# Reading side-chain swaps in a minibinder for a Pseudomonas NUDIX hydrolase

The target is a NUDIX hydrolase from Pseudomonas: MKQRATIICERDGQILYVRKPKSKWALPGGKIEAGETPFQAAIRELCEETGLKNLELRYLAEYEKDRVTHYVFMTLVPDASEPSPQNEIAACKWLAPKNVTDLKTSTATRSIVKSFARKS

The starting design is a 92-residue minibinder: GEEAEEAAFQAYIKPFSPAEQVVLQKMKKALDEFNKKGFAIMREMYKKLAENSSAKTKEEIKQDAWAKHDKEYQKHVKKDHKLKKELAKAAQ

Folding the sequences together gives this model.
Amino acid sequence: MKQRATIICERDGQILYVRKPKSKWALPGGKIEAGETPFQAAIRELCEETGLKNLELRYLAEYEKDRVTHYVFMTLVPDASEPSPQNEIAACKWLAPKNVTDLKTSTATRSIVKSFARKS
Amino acid sequence: GEEAEEAAFQAYIKPFSPAEQVVLQKMKKALDEFNKKGFAIMREMYKKLAENSSAKTKEEIKQDAWAKHDKEYQKHVKKDHKLKKELAKAAQ
């Protein structure tokens, strides 16, 4: 079973998505490395992909799909903290949860947002 | 805010039976208690990291914080597992 940390970053009712070149949009996150806890992986992936640092993570749940276990976290991103594409990431985009179908995303990303993001 | 989050949670559980609602409230309380402890651990870690410049000391600060955090996480996993079983029984 593959294990990944997956983070819902929220600001002003919108959620942050990232995209690698030639890939679908996804929530920030990635593989949990040997010796890491899920929280360590989440903090590391946020920094590596978006440059976001010093965020408090709220654990939400495990979410399992297609033999991947997602450890799902949520964080509120302060207005002063601006995400930017880092390393392998080509773009970052904020989008309201109700509009997730406007993005070419994986089924797992859509399911996680639908299940765990605020809808109001 | 906290009031909006509580209102959303109450709306979410409203379709469930009264027995199920009791268990769902326990599950939310347990998760909130874990996250409160997790926030405290992370805040203290970030404060200590900002006050120290030594790479060796910073690594020790991180390892200590993550060990504490993982211990609390494992306690939460056990409690959540038990509550999920209670929820399944309440659904019958």
């Amino acid at each position: 079973m593959k294990q990944r940390a997956t983070i819902i970053c929220e600001r002003d009712g919108q959620i942050l998505y990232v995209r690698k070149p030639k890939s679908k949009w996804a929530l920030p996150g990635g593989k949990i490395e040997a010796g890491e806890t899920p929280f360590q992986a989440a903090i590391r992936e946020l920094c590596e992909e978006t440059g976001l640092k010093n965020l408090e993570l709220r654990y939400l749940a495990e979410y399992e799909k297609d033999r991947v276990t997602h450890y799902v976290f949520m964080t509120l991103v302060p207005d002063a903290s601006e995400p930017s594409p880092q390393n392998e990431i080509a773009a970052c985009k904020w989008l309201a949860p109700k509009n997730v179908t406007d993005l070419k995303t994986s089924t797992a990303t859509r399911s996680i947002v639908k299940s765990f993001a605020r809808k109001s | 805010g906290e009031e909006a989050e509580e209102a959303a949670f109450q709306a979410y559980i409203k379709p469930f039976s009264p027995a199920e609602q009791v268990v769902l409230q326990k599950m939310k309380k347990a998760l909130d208690e874990f996250n409160k402890k997790g926030f405290a651990i992370m805040r203290e870690m970030y404060k200590k990291l900002a006050e120290n410049s030594s790479a060796k000391t910073k690594e020790e600060i991180k390892q200590d914080a993550w060990a504490k955090h993982d211990k609390e996480y494992q306690k939460h996993v056990k409690k959540d597992h038990k509550l999920k079983k209670e929820l399944a029984k309440a659904a019958q």

The site centres on a stretch of target loop and strand from Asn54 to Leu60, together with Tyr71 and a neighbouring patch formed by Thr37, Phe39 and Gln40. The binder's second helix lies along the loop and strand, its third covers the patch, and its first supplies a salt bridge to target Arg58. All structures and binding effects here, however plausible, are computed rather than measured.

## 1. D32Q

The D32Q swap is expected to leave affinity about the same. Neither Asp32 nor Gln32, on the binder's second helix, keeps a steady contact with the target, so the charge there seems to matter little. The starting design remains the running best.

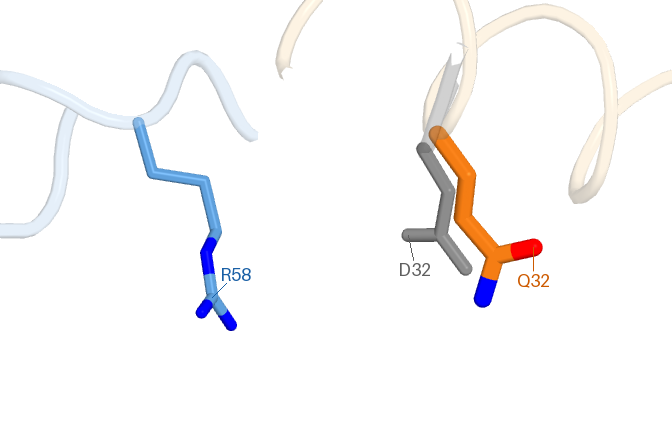
D32Q near target Arg58, with the old side chain in gray, the new one in orange and the target residue in blue. The close-ups each come from a single predicted structure, whose polar contacts are dashed; the discussion ignores those that don't recur across predictions.

## 2. N35Q

The N35Q mutant is predicted to bind far more weakly. Binder Asn35, on the second helix, rests against target Arg58 and hydrogen-bonds to the backbone of target Tyr59. With glutamine, the binder cannot be placed reliably. The extra methylene may push the amide out of bonding position, and the swap is dropped.

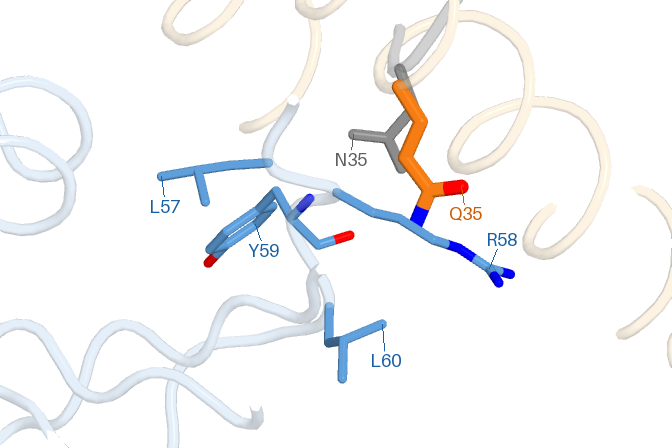
N35Q laid onto the earlier design's pose, beside target Leu57, Arg58, Tyr59 and Leu60.

## 3. W66Y

W66Y comes out far ahead in the prediction. On the binder's third helix, Tyr66 lies against target Phe39 and Gln40 just as Trp66 does, while binder Phe39 loses contact with target Leu57. The smaller ring may fit this helical patch more comfortably, but the contacts do not explain so large a gain. This mutant becomes the running best.

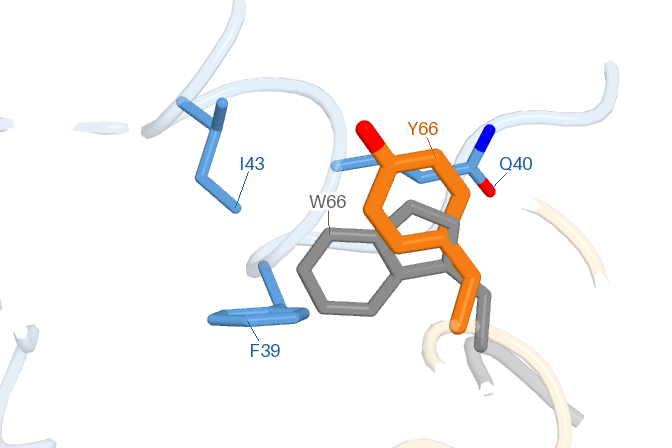
W66Y with target Phe39, Gln40 and Ile43.

## 4. A4V

Predicted binding hardly moves with A4V. Binder Ala4, on the first helix, has no stable partner, and valine only grazes target Arg118. Binder Leu31 also picks up target Leu60, to no evident benefit, so the running best keeps alanine.

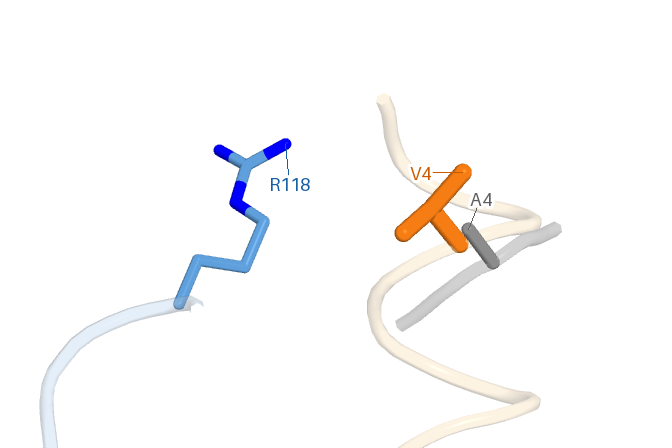
A4V with target Arg118.

## 5. R43K

R43K is expected to reduce affinity. Binder Arg43, on the second helix, lies along target Glu56 and forms a salt bridge with it, whereas lysine just brushes that residue. Positive charge alone appears insufficient without arginine's reach and broad guanidinium group. Arg43 stays.

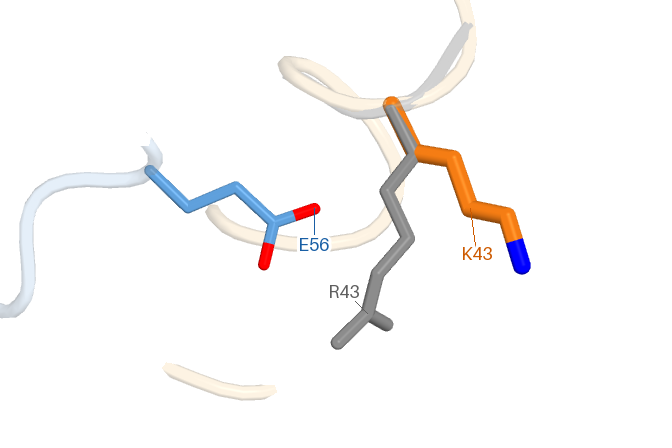
R43K with target Glu56.

## 6. F34Y

The F34Y mutant comes out behind in the prediction. Either ring on the binder's second helix meets target Tyr59, but the surroundings shift. Binder Met42 loses target Glu56 and Leu57, and binder Tyr46 stops packing against target Leu55, although binder Asn35, Phe39 and Tyr73 gain contacts. Making room for the hydroxyl may unsettle the helix, and the swap is set aside.

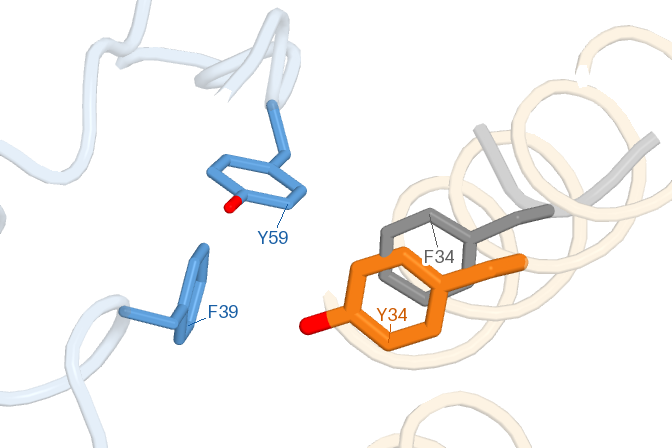
F34Y with target Phe39 and Tyr59.

## 7. M42H

M42H is expected to hurt badly. In the running best, Met42 reaches from the second helix to target Phe39, Glu56 and Leu57. Histidine merely skims target Ile43, while binder Tyr66 loses target Phe39 and binder Tyr73 loses target Tyr71. A rigid ring probably cannot follow methionine's flexible path, and the mutant is discarded.

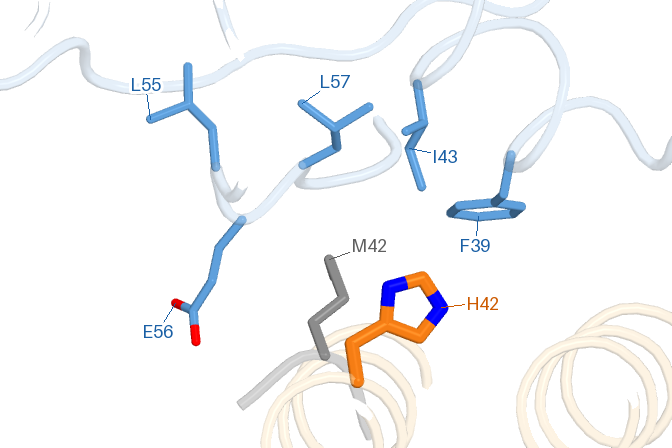
M42H with target Phe39, Ile43, Glu56 and Leu57.

## 8. G1M

G1M makes no clear difference to predicted binding. The position sits in a loop at the binder's N-terminus, where neither residue holds on to the target. The running best is unchanged.

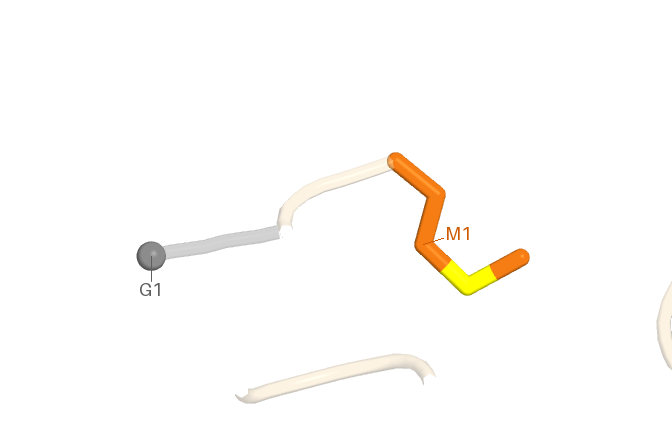
G1M, with the old binder laid onto the new pose and no target residue close enough to draw.

## 9. Y46Q

With Y46Q, the design is predicted to bind more weakly. Binder Tyr46, on the second helix, covers target Asn54 and Leu55 and hydrogen-bonds to the latter's backbone. Glutamine scarcely reaches Asn54, and binder Met42 and Arg43 lose packing along the same loop, though binder Leu31 gains target Leu60. The long aromatic side chain seems to brace this region, and it is retained.

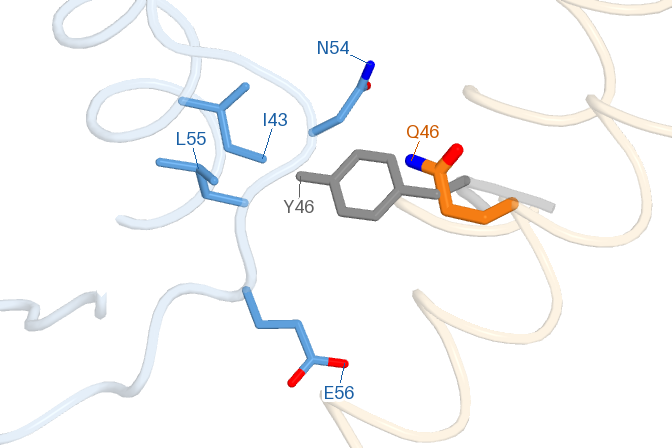
Y46Q with target Ile43, Asn54, Leu55 and Glu56.

## 10. N35Y

N35Y falls far behind in the prediction. Binder Asn35 fits against target Arg58 and bonds to the target backbone at Tyr59, whereas the mutant has no trustworthy bound arrangement to inspect. A bulky ring plausibly lacks room so near the strand. The running best keeps asparagine.

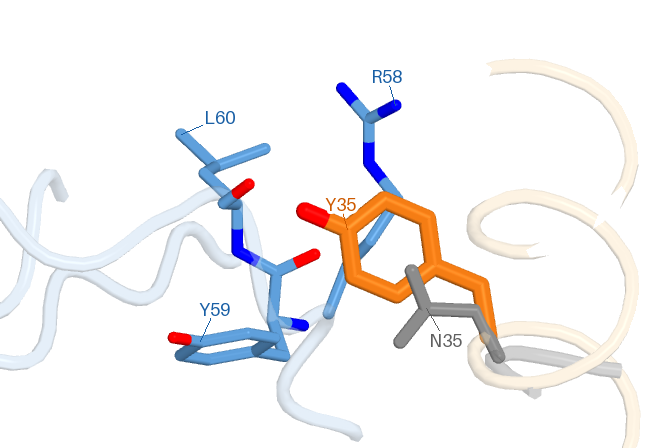
N35Y laid onto the earlier design's pose, beside target Arg58, Tyr59 and Leu60.

## 11. M42I

The M42I swap is expected to reduce affinity sharply. Binder Ile42 keeps methionine's contact with target Phe39 but misses Glu56 and Leu57, and new contacts made by binder Leu31, Phe39 and Tyr73 do not compensate. Isoleucine is hydrophobic too, but shorter and branched near the backbone, which suggests that shape and reach count most here. It is not carried forward.

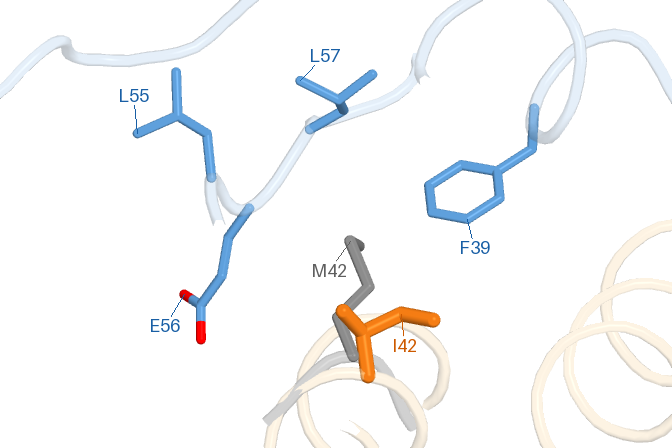
M42I with target Phe39, Leu55, Glu56 and Leu57.

## 12. A88E

The A88E mutant comes out roughly level in the prediction. Position 88, on the binder's third helix, makes no lasting target contact with either side chain, so the added charge has no apparent partner across the interface. Alanine stays.

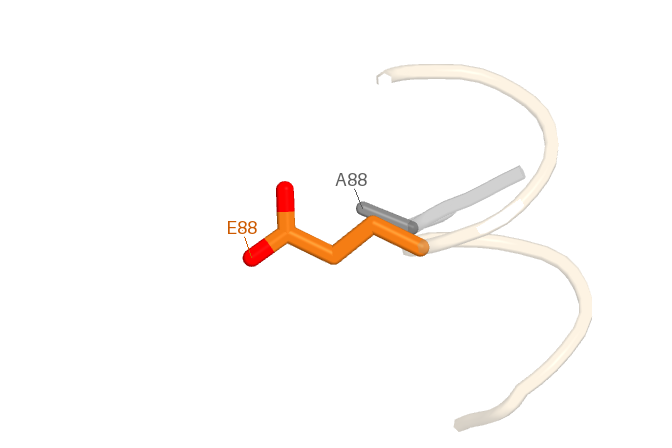
A88E, with no target residue close enough to draw.

## 13. Y46N

Y46N is predicted to bind much more weakly. Binder Asn46 makes only glancing contact with target Asn54 and lacks tyrosine's hydrogen bond to the target Leu55 backbone. Binder Met42 loses target Glu56 and Leu57, and binder Tyr73 trades target Tyr59 for Pro38. Asparagine is shorter still than glutamine, which may explain the heavier penalty. The swap is rejected.

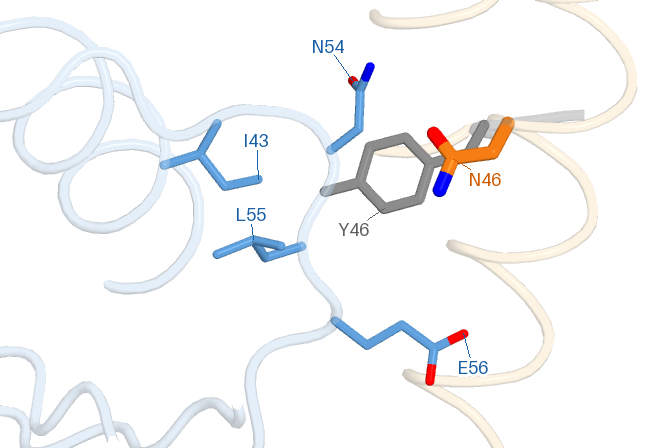
Y46N with target Ile43, Asn54, Leu55 and Glu56.

## 14. D70Y

D70Y is expected neither to help nor to hurt appreciably. Binder Asp70, on the third helix, sits against target Thr37, and tyrosine extends that contact to Pro38. Covering more of the target does not by itself improve a design, and the running best keeps Asp70.

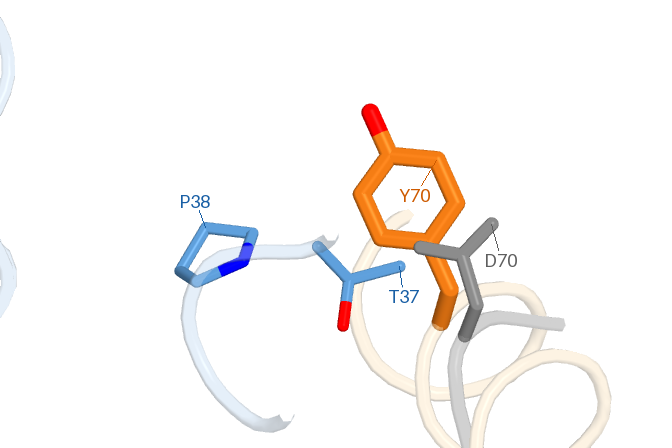
D70Y with target Thr37 and Pro38.

## 15. M42Q

The M42Q mutant is predicted to bind more tightly. Like methionine, binder Gln42 nestles against target Phe39 and Glu56, but it replaces the packing against target Leu57 with a hydrogen bond to that residue's backbone. Glutamine seems to preserve the slender reach that histidine and isoleucine lack while satisfying a polar backbone group. This mutant becomes the running best.

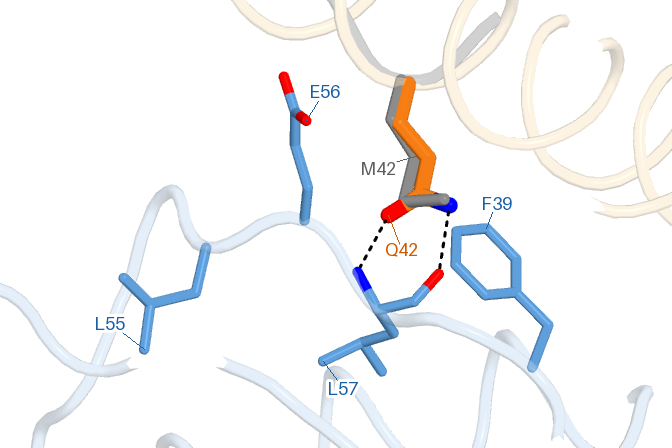
M42Q with target Phe39, Leu55, Glu56 and Leu57.

## 16. N35D

A large loss of affinity is expected from N35D. Binder Asp35 still leans on target Arg58 and even forms a salt bridge with it, but the hydrogen bond to the target Tyr59 backbone disappears, as does binder Leu31's contact with that tyrosine. Aspartate matches asparagine in size yet lacks its donor NH2, so the position probably needs a precisely placed hydrogen-bond donor. Asn35 stays.

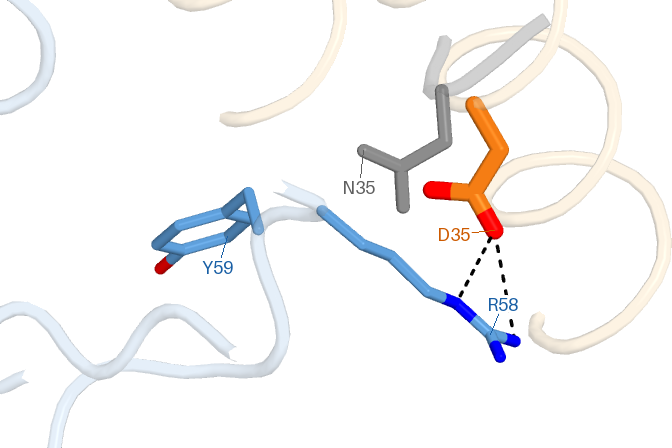
N35D with target Arg58 and Tyr59.

## The resulting design and what the target favors

The best design overall carries W66Y and M42Q: GEEAEEAAFQAYIKPFSPAEQVVLQKMKKALDEFNKKGFAIQREMYKKLAENSSAKTKEEIKQDAYAKHDKEYQKHVKKDHKLKKELAKAAQ

It comes out far ahead of the start in the prediction, and its interface is modelled with confidence.

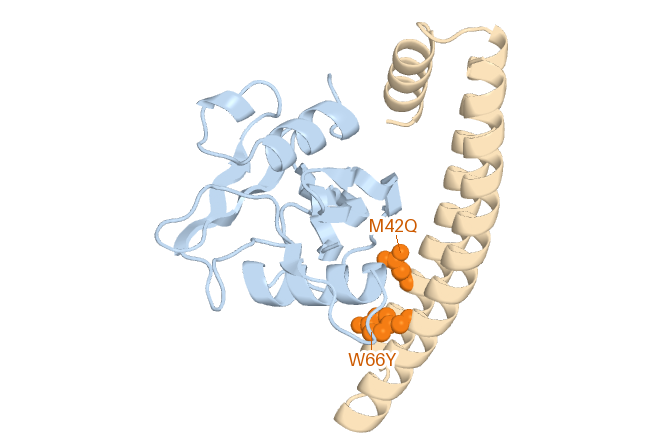
The whole final complex, with the target in pale blue, the binder in pale orange and the W66Y and M42Q side chains as orange spheres.

The predictions favor a binder whose second helix hydrogen-bonds to the target's backbone: Asn35 to target Tyr59, Gln42 to target Leu57 and Tyr46 to target Leu55. Each appears to need its own geometry, with a short amide at 35, a long flexible side chain at 42, preferably amide-tipped, and a far-reaching phenol at 46. Alongside them, binder Phe34 offers a plain ring to target Tyr59, and binder Arg43 pairs with target Glu56. On the third helix, tyrosine at 66 is strongly preferred to tryptophan against target Phe39 and Gln40.

They disfavor lengthening binder position 35 or making it acidic, putting a ring or an early branch at 42, and shortening 46. Even the conservative-looking F34Y and R43K are best avoided, while the swaps tried at binder positions 1, 4, 32, 70 and 88 leave predicted binding about where it is.